# Fitting a minibinder to a cyanobacterial transposase

This site on a transposase from Cyanobacteriota mixes exposed leucine, isoleucine and aromatic side chains with charged ones. A binder has to cover the oily surface while leaving the polar groups beside it either a partner or access to water.

The target sequence, possibly a single domain of the protein: MSEAHISQNNDRTLEKALTNRIIDDYFDNSESWLRAILRMCIFSLAHLNKKPVFIVECPNQAVAKRLSRKTYPFRGLVYYLTDNLYSGDRTLFCYQDTKDGTWHCFDTSTNSWRNLHNLRSRS

The starting minibinder, 70 residues long: SNTEFVVHLIKRDLSSGRYRLEPPLLLQIARRYKNNPEVRDALIEDLEKDPGADTDPELQEALRILREEA

Computed backbone of the complex, before any changes:
């Protein structure tokens, strides 16, 4: 039967498995360091102003900053995941501030950092 | 948002064949999303076209779970 830490990773365990699958499928030809860093992250798809945005939930600021310097591999991912319905390729590399819980996200559409109250939205 | 993400992955699994999601993952999806009609319907369609569902107990369990909620 389940251990205590199993009971706490319902959504995270599945989201992590889905993230690893995308790393294997979409980032197959990416450099090994990039794939290794992405395995520390959780992927999701959100909507900002009714447009899809790919979210990379990073474990800390250092990972988010490192990914923000290498945005090229993420081009076209939203388009691909949404079956070509959206022409944008906007990605947010986000980490959560431990002091107040605010999400700090690097936005590839503006090449700048922005703050978000939450990463989840209902579509 | 996670619903849309999961549905897209299932539809790619159905259309690709070579990017097939592993049975343990399909079972996890079934258990988590059994009450979500969009995911449930997509996953049932995927599993019904999977010849492995005749023999793989994880795929059979996933189908059982999903059909009970349908």
């Amino acid at each position: 039967m389940s251990e205590a830490h199993i009971s706490q990773n319902n959504d995270r365990t599945l989201e992590k498995a889905l993230t690893n699958r995308i790393i294997d499928d979409y980032f197959d030809n990416s450099e090994s360091w990039l794939r290794a860093i992405l395995r520390m992250c959780i992927f999701s798809l959100a909507h900002l102003n009714k447009k899809p945005v790919f979210i990379v939930e990073c474990p800390n600021q250092a990972v988010a900053k490192r990914l923000s310097r290498k945005t090229y591999p993420f081009r076209g991912l939203v388009y691909y995941l949404t079956d070509n319905l959206y022409s944008g390729d906007r990605t947010l590399f986000c980490y959560q501030d431990t002091k107040d819980g605010t999400w700090h996200c690097f936005d590839t559409s503006t090449n700048s950092w922005r703050n978000l109250h939450n990463l989840r939205s209902r579509s | 948002s996670n619903t849309e993400f999961v549905v897209h992955l299932i539809k790619r699994d159905l259309s690709s064949g070579r990017y097939r999601l592993e049975p343990p993952l399909l079972l996890q999806i079934a258990r988590r999303y059994k009450n979500n009609p969009e995911v449930r319907d997509a996953l049932i369609e995927d599993l019904e076209k999977d010849p492995g569902a005749d023999t793989d107990p994880e795929l059979q369990e996933a189908l059982r779970i999903l059909r009970e909620e349908a």

All structures and binding effects here are computed predictions, not experimental findings. Each variant is compared with the parent sequence, meaning the best design up to that point, and mutations are always in the binder.

## The helical faces and the loop between them

Ile29Tyr+Arg32Glu pushes predicted binding downward. In the parent sequence, both residues lie in helix 2 against target Leu14, and Arg32 also touches target Asp11 and hydrogen-bonds to the backbone of target Asn10. The variant cannot be placed reliably, so its contacts are unknown. Glutamate may repel the aspartate, or tyrosine may crowd the leucine. The starting design remains the parent.

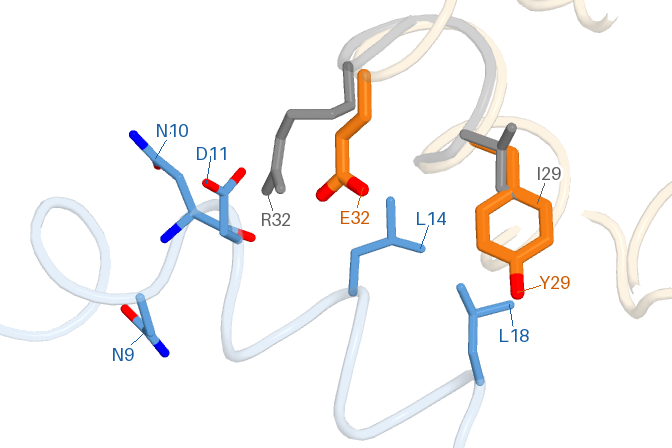
Ile29Tyr+Arg32Glu is overlaid on the parent pose near target Asn10, Asp11 and Leu14, with old side chains gray, new ones orange and target residues blue. These views use one predicted model apiece and draw its polar contacts as dashes; the text follows the consensus of the predictions, so the two can differ.

When Leu25Ser is introduced into the parent sequence, predicted binding declines. Binder Leu25, in helix 2, rests on target Leu18. No dependable pose emerges for the variant, but a small polar serine probably leaves that greasy surface uncovered.

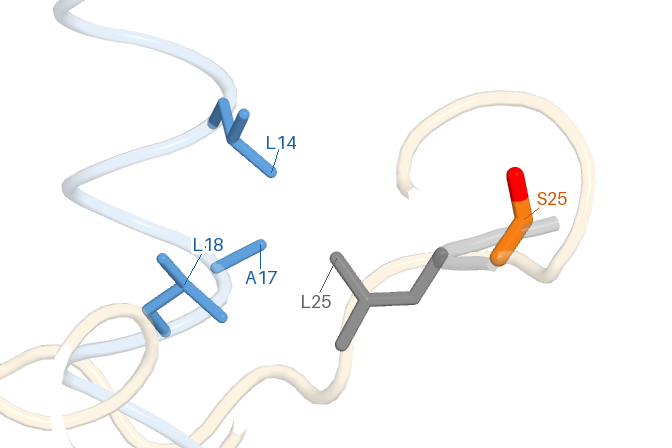
Leu25Ser is overlaid on the parent pose beside target Leu14, Ala17 and Leu18.

Once Leu9Ile+Arg32Tyr is in place, the binder is predicted to hold the target more loosely. Binder Leu9 meets target Leu18 from helix 1, while Arg32 lies over target Asp11 and Leu14. Isoleucine branches closer to the backbone than leucine, and tyrosine removes a positive charge. Either could matter, and the new binding geometry is uncertain.

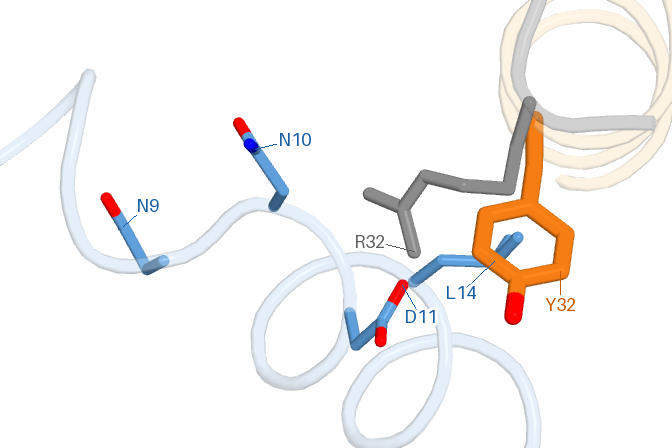
Arg32Tyr is overlaid on the parent pose near target Asn10, Asp11 and Leu14.

Given Ile29Thr, the variant is expected to fall short of the parent sequence in binding. Threonine keeps isoleucine's branching but is smaller and carries a hydroxyl. Although its placement is unresolved, this single change suggests that the contact with target Leu14 benefits from a fully nonpolar partner.

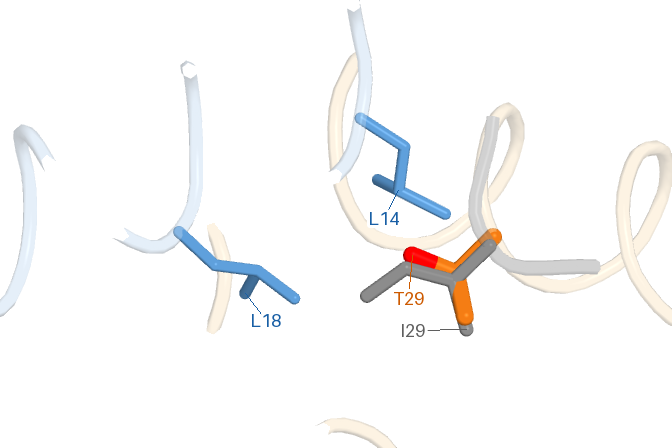
Ile29Thr is shown with target Leu14 and Leu18.

The predicted effect of Leu21Glu on binding is a reduction. Binder Leu21, in the loop between helices 1 and 2, leans on target Arg21. An acid might seem a natural partner, but binder Glu22 already forms a salt bridge with that arginine. The variant has no trustworthy pose; plausibly, the arginine's hydrocarbon stem is better served by leucine.

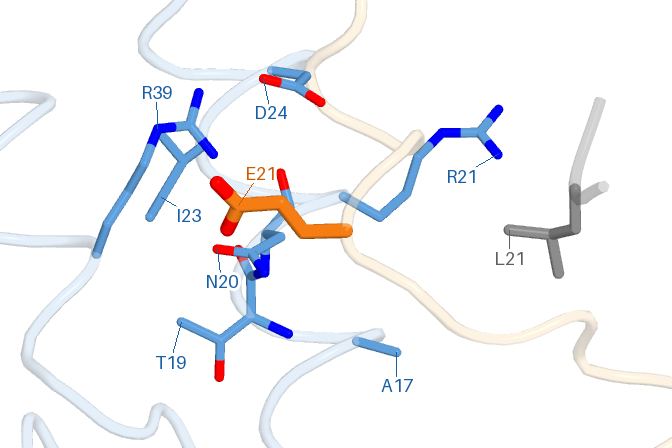
Leu21Glu is overlaid on the parent pose near target Ala17, Arg21 and Asp24.

Leu9Met+Tyr33Leu moves computed binding downward. It puts a flexible chain where binder Leu9 meets target Leu18, and removes the helix 2 ring that covers target Leu14. The new contacts cannot be assigned, but both replacements are hydrophobic, so shape probably matters at one position or both. The parent is still the starting design.

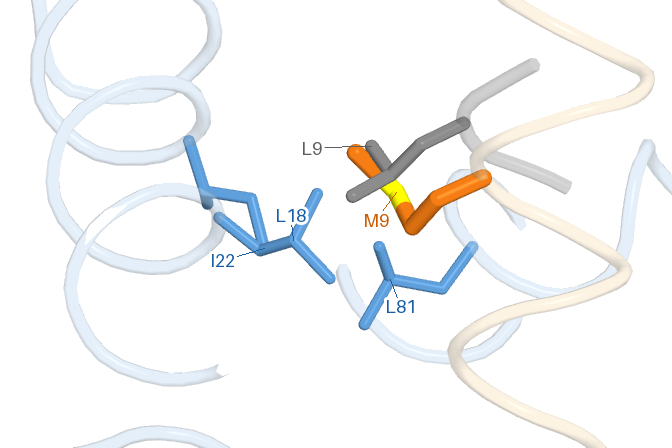
Leu9Met is shown with target Leu18, Ile22 and Leu81.

## Helix 1 and the edges of the site

When Glu4Val+Ser15Ala is introduced, predicted binding improves. Binder Glu4 hydrogen-bonds to target His47, whereas Val4 settles against target Leu45 and Thr82. Position 15, also in helix 1, makes no lasting contact in either form.

Neighboring contacts shift too. Binder His8 trades packing against target Thr82 for hydrogen bonds to target Tyr26 and Asp83, binder Phe5 reaches target Phe54, and binder Phe5 and Leu9 ease off target Leu18. Valine's nonpolar contact is a reasonable explanation, but alanine also favors helices, so the credit cannot be divided. Both mutations enter the parent sequence.

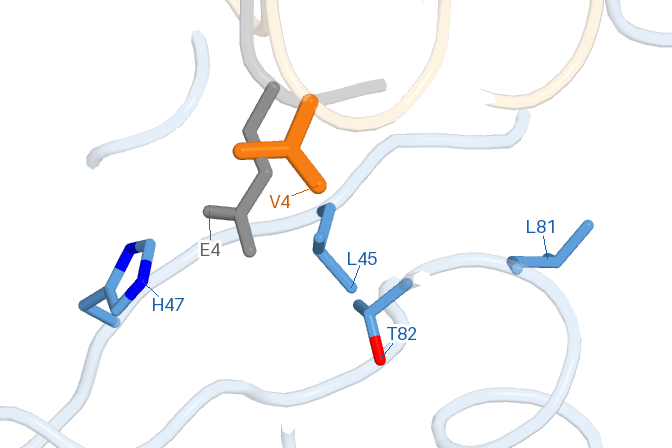
Glu4Val is shown with target Leu45, His47, Leu81 and Thr82.

Once Leu21Val+Arg32Ser+Tyr33Glu is made, the modelled binder holds the target far more loosely. In the parent, Arg32 now forms a salt bridge with target Asp11 and joins Tyr33 on target Leu14, while Leu21 touches target Arg21. No reliable complex is found. Shorter side chains, a missing salt bridge and a new acid beside leucine could all contribute.

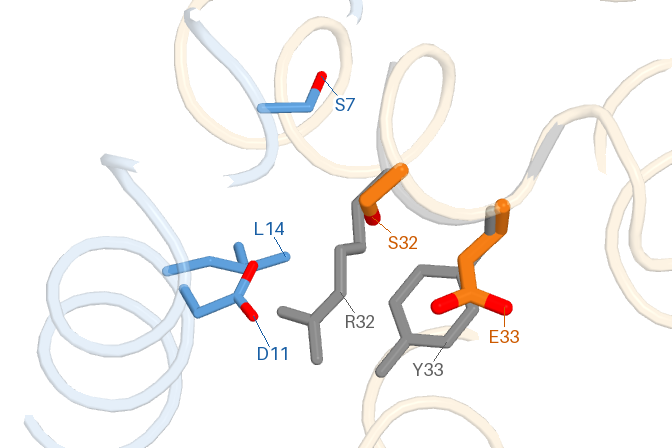
Arg32Ser+Tyr33Glu is overlaid on the parent pose near target Ser7, Asp11 and Leu14.

Given Ser1Tyr+Arg20Gln, binding is expected to fall far short of the parent's. Binder Ser1 has no steady partner, and binder Arg20, in the loop, bonds to target Arg21 through its backbone, which glutamine could also do. These contacts do not explain the loss, and the variant's position is uncertain.

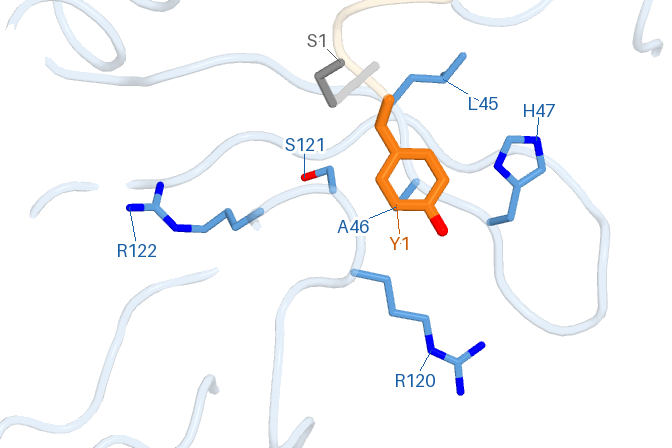
Ser1Tyr is overlaid on the parent pose near target Leu45, His47 and Ser121.

The computed effect of Asp13Ser on binding is an improvement. Neither side chain at this helix 1 position keeps contact with the target, though binder Arg32 gains a hydrogen bond to the backbone of target Asp11. The benefit is presumably indirect, perhaps a small adjustment in how the helices sit. Ser13 is carried forward.

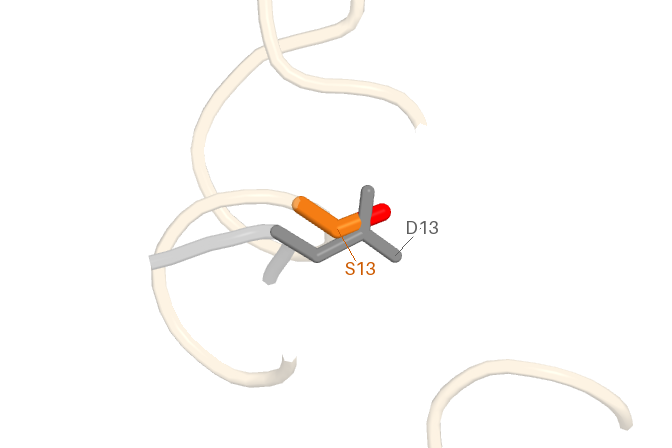
Asp13Ser is shown with no target residue close enough to draw.

Asn2Trp+Lys11His drives predicted binding sharply downward. Binder Asn2, just ahead of helix 1, sits against Ser44 on a target strand, while binder Lys11 only grazes target Asp83. Tryptophan may be too bulky beside the strand, but there is no credible pose to check, and the histidine could share the blame.

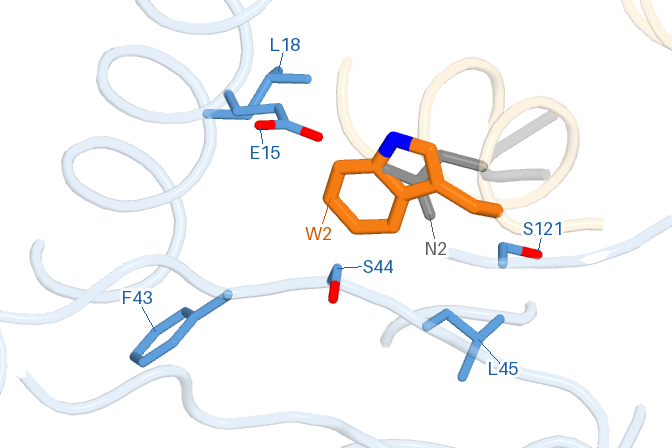
Asn2Trp is shown with target Glu15, Phe43, Ser44 and Leu45.

## The connecting loop and its flanking helices

When Leu9Ile+Arg18Pro+Arg20Lys is introduced, predicted binding declines steeply. In the parent, Leu9 just brushes target Leu18, Arg18 has no regular contact, and the backbone of Arg20 bonds to target Arg21. Proline restricts backbone geometry and could distort this loop. However, the variant's pose is unresolved, and Leu9Ile also appears in an earlier losing combination.

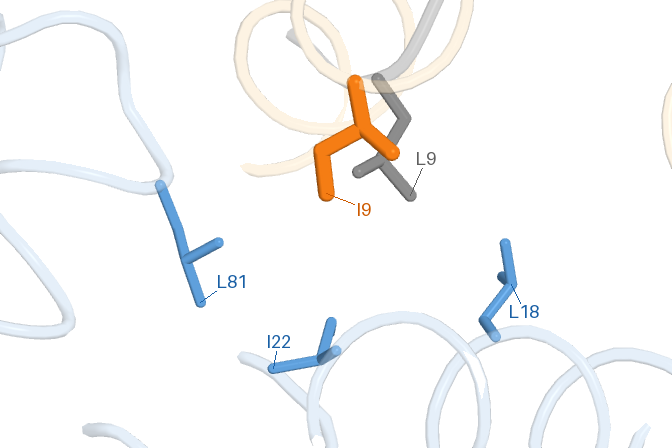
Leu9Ile is overlaid on the parent pose near target Leu18, Ile22 and Leu81.

With Arg12Tyr+Leu21Phe+Arg32Met in place, the binder is predicted to bind much more loosely. Binder Arg12 skims target Tyr26, Leu21 lies against target Arg21, and Arg32 engages target Asn10, Asp11 and Leu14. Methionine cannot reproduce the salt bridge and hydrogen bonds of Arg32, and the new rings may fit poorly, although no firm pose shows this.

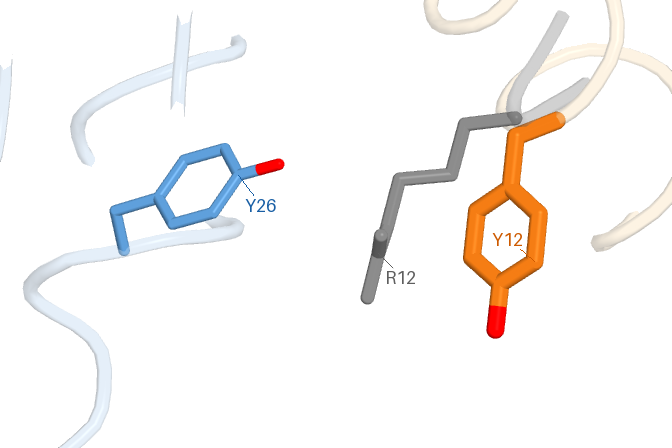
Arg12Tyr is overlaid on the parent pose beside target Tyr26.

Given Tyr19Phe+Leu21Arg, the variant is expected to bind far less well than the parent sequence. Both loop residues meet target Arg21, Tyr19 through a backbone hydrogen bond that needs no hydroxyl, and Leu21 through packing. The new arrangement is uncertain, but repulsion between two arginines is a plausible cause.

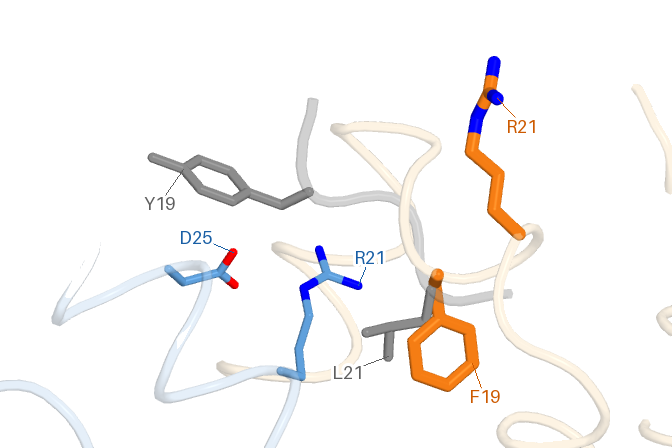
Tyr19Phe+Leu21Arg is overlaid on the parent pose near target Arg21 and Asp25.

The effect of Phe5Ile+Tyr19Phe+Gln28Met on predicted binding is a large improvement. In helix 1, Ile5 keeps the ring's contacts with target Ile22, Ser44 and Leu81 and adds target Leu45. In helix 2, Gln28 only brushes target Thr13, Leu14 and Ala17, whereas Met28 packs against the first two. Phe19 retains the backbone bond to target Arg21. Elsewhere, binder Arg12 comes to rest on target Tyr80, and binder Arg32 loses its bond to the backbone of target Asp11.

Better nonpolar fit on both helices is a likely reason, though no mutation is isolated. Because Phe19 is tolerated here, Leu21Arg becomes the stronger suspect in the preceding variant. Ile5, Phe19 and Met28 all join the parent sequence.

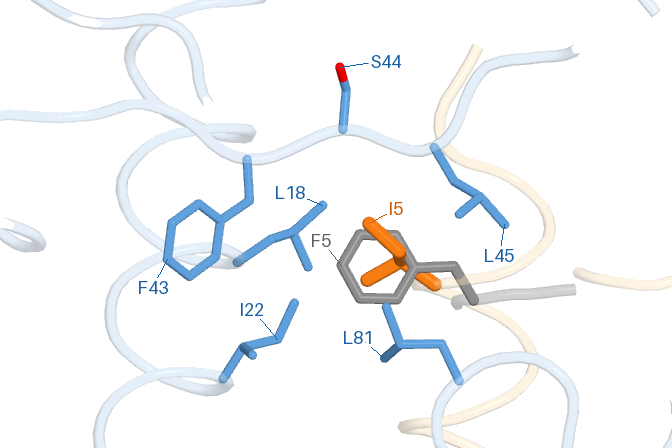
Phe5Ile is shown with target Ile22, Ser44, Leu45 and Leu81.

## Helix 1 and the surface around target Tyr80

Leu14Met pushes predicted binding downward. The binder's own Leu14 has no steady target contact, and neither does its replacement. Yet binder His8 and Arg12 both exchange hydrogen bonds to target Tyr80 for bonds to target Tyr26, and the packing of His8 moves likewise. A residue outside the interface may thus steer the helix toward less favorable partners. Leucine stays.

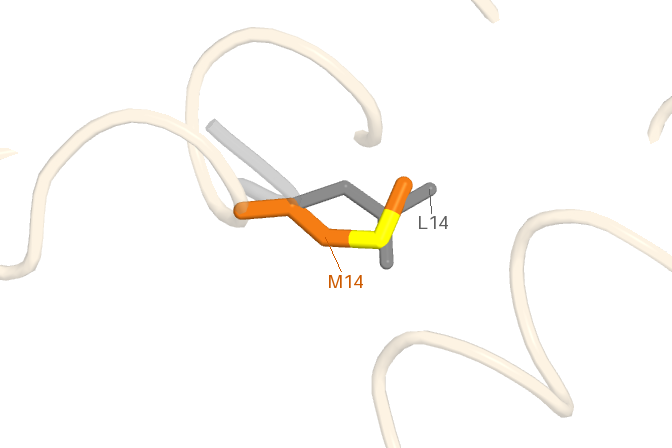
Leu14Met is shown with no target residue close enough to draw.

When Lys11Ala+Arg12Asn+Met28Arg is introduced, modelled binding drops sharply. Binder Lys11 scarcely reaches target Asp83, but Arg12 forms a salt bridge with target Asp25 and both bonds to and rests on target Tyr80. Asparagine is short and uncharged, while Arg28 puts a charge where methionine covers target Thr13 and Leu14. Either could be costly, and the variant cannot be positioned with confidence.

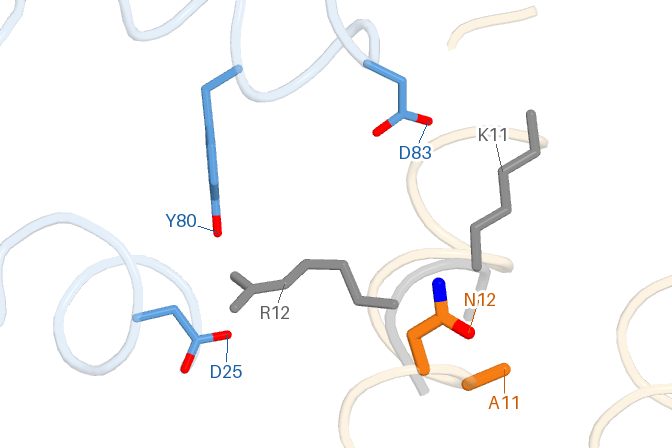
Lys11Ala+Arg12Asn is overlaid on the parent pose near target Asp25, Tyr80 and Asp83.

Once Asn2Lys+His8Leu is made, the binder is expected to hold the target far more loosely. Binder Asn2 touches target Ser44 and bonds to the backbone of target Leu45, while His8 bonds to target Tyr80 and Asp83 and contacts target Leu81. Leucine's side chain cannot make hydrogen bonds, and lysine may be too long for the strand contact. No settled pose distinguishes these possibilities, and the parent sequence stands.

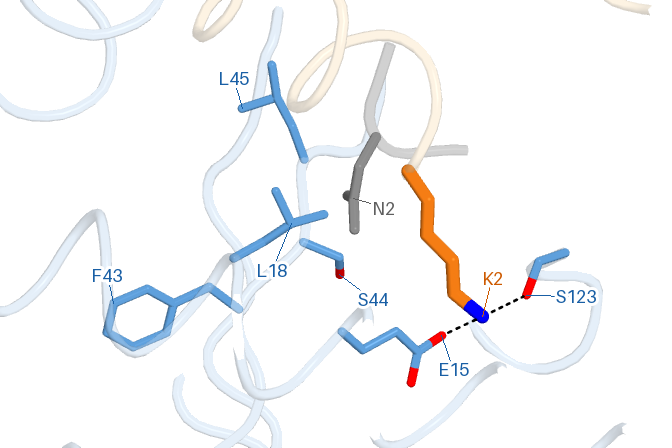
Asn2Lys is shown with target Glu15, Phe43, Ser44 and Leu45.

## The whole interface

The best design carries Glu4Val+Phe5Ile+Asp13Ser+Ser15Ala+Tyr19Phe+Gln28Met. It is predicted to bind far better than the starting design, through a confidently modelled interface.

Its sequence: SNTVIVVHLIKRSLASGRFRLEPPLLLMIARRYKNNPEVRDALIEDLEKDPGADTDPELQEALRILREEA

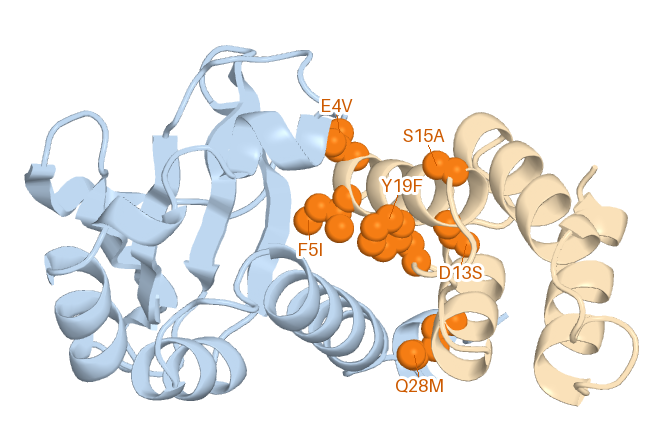
The final complex has the target in pale blue, the binder in pale orange, and side chains that differ from the start as orange spheres.

The predictions favor aliphatic side chains over the target's oily patches: binder Val4 and Ile5 around target Leu45, binder Val6 on target Leu18, and binder Met28 on target Thr13 and Leu14. Support for the three new residues among these comes only from combinations. Single mutations argue for keeping binder Leu14, Leu21, Leu25 and Ile29, and for serine over aspartate at position 13.

They also favor keeping the polar partners, although the evidence is contacts and combined mutations. Binder Asn2 meets the target strand, His8 bonds to target Tyr80 and Asp83, and Arg12 and Arg32 pair with target Asp25 and Asp11, respectively. The binder's loop holds target Arg21 through backbone bonds, Leu21 and Glu22.

The changes to avoid, on these predictions, are charge at binder position 21, small polar residues at 25 and 29, and probably bulk at 2 or the loss of hydrogen-bonding side chains at 8, 12 and 32.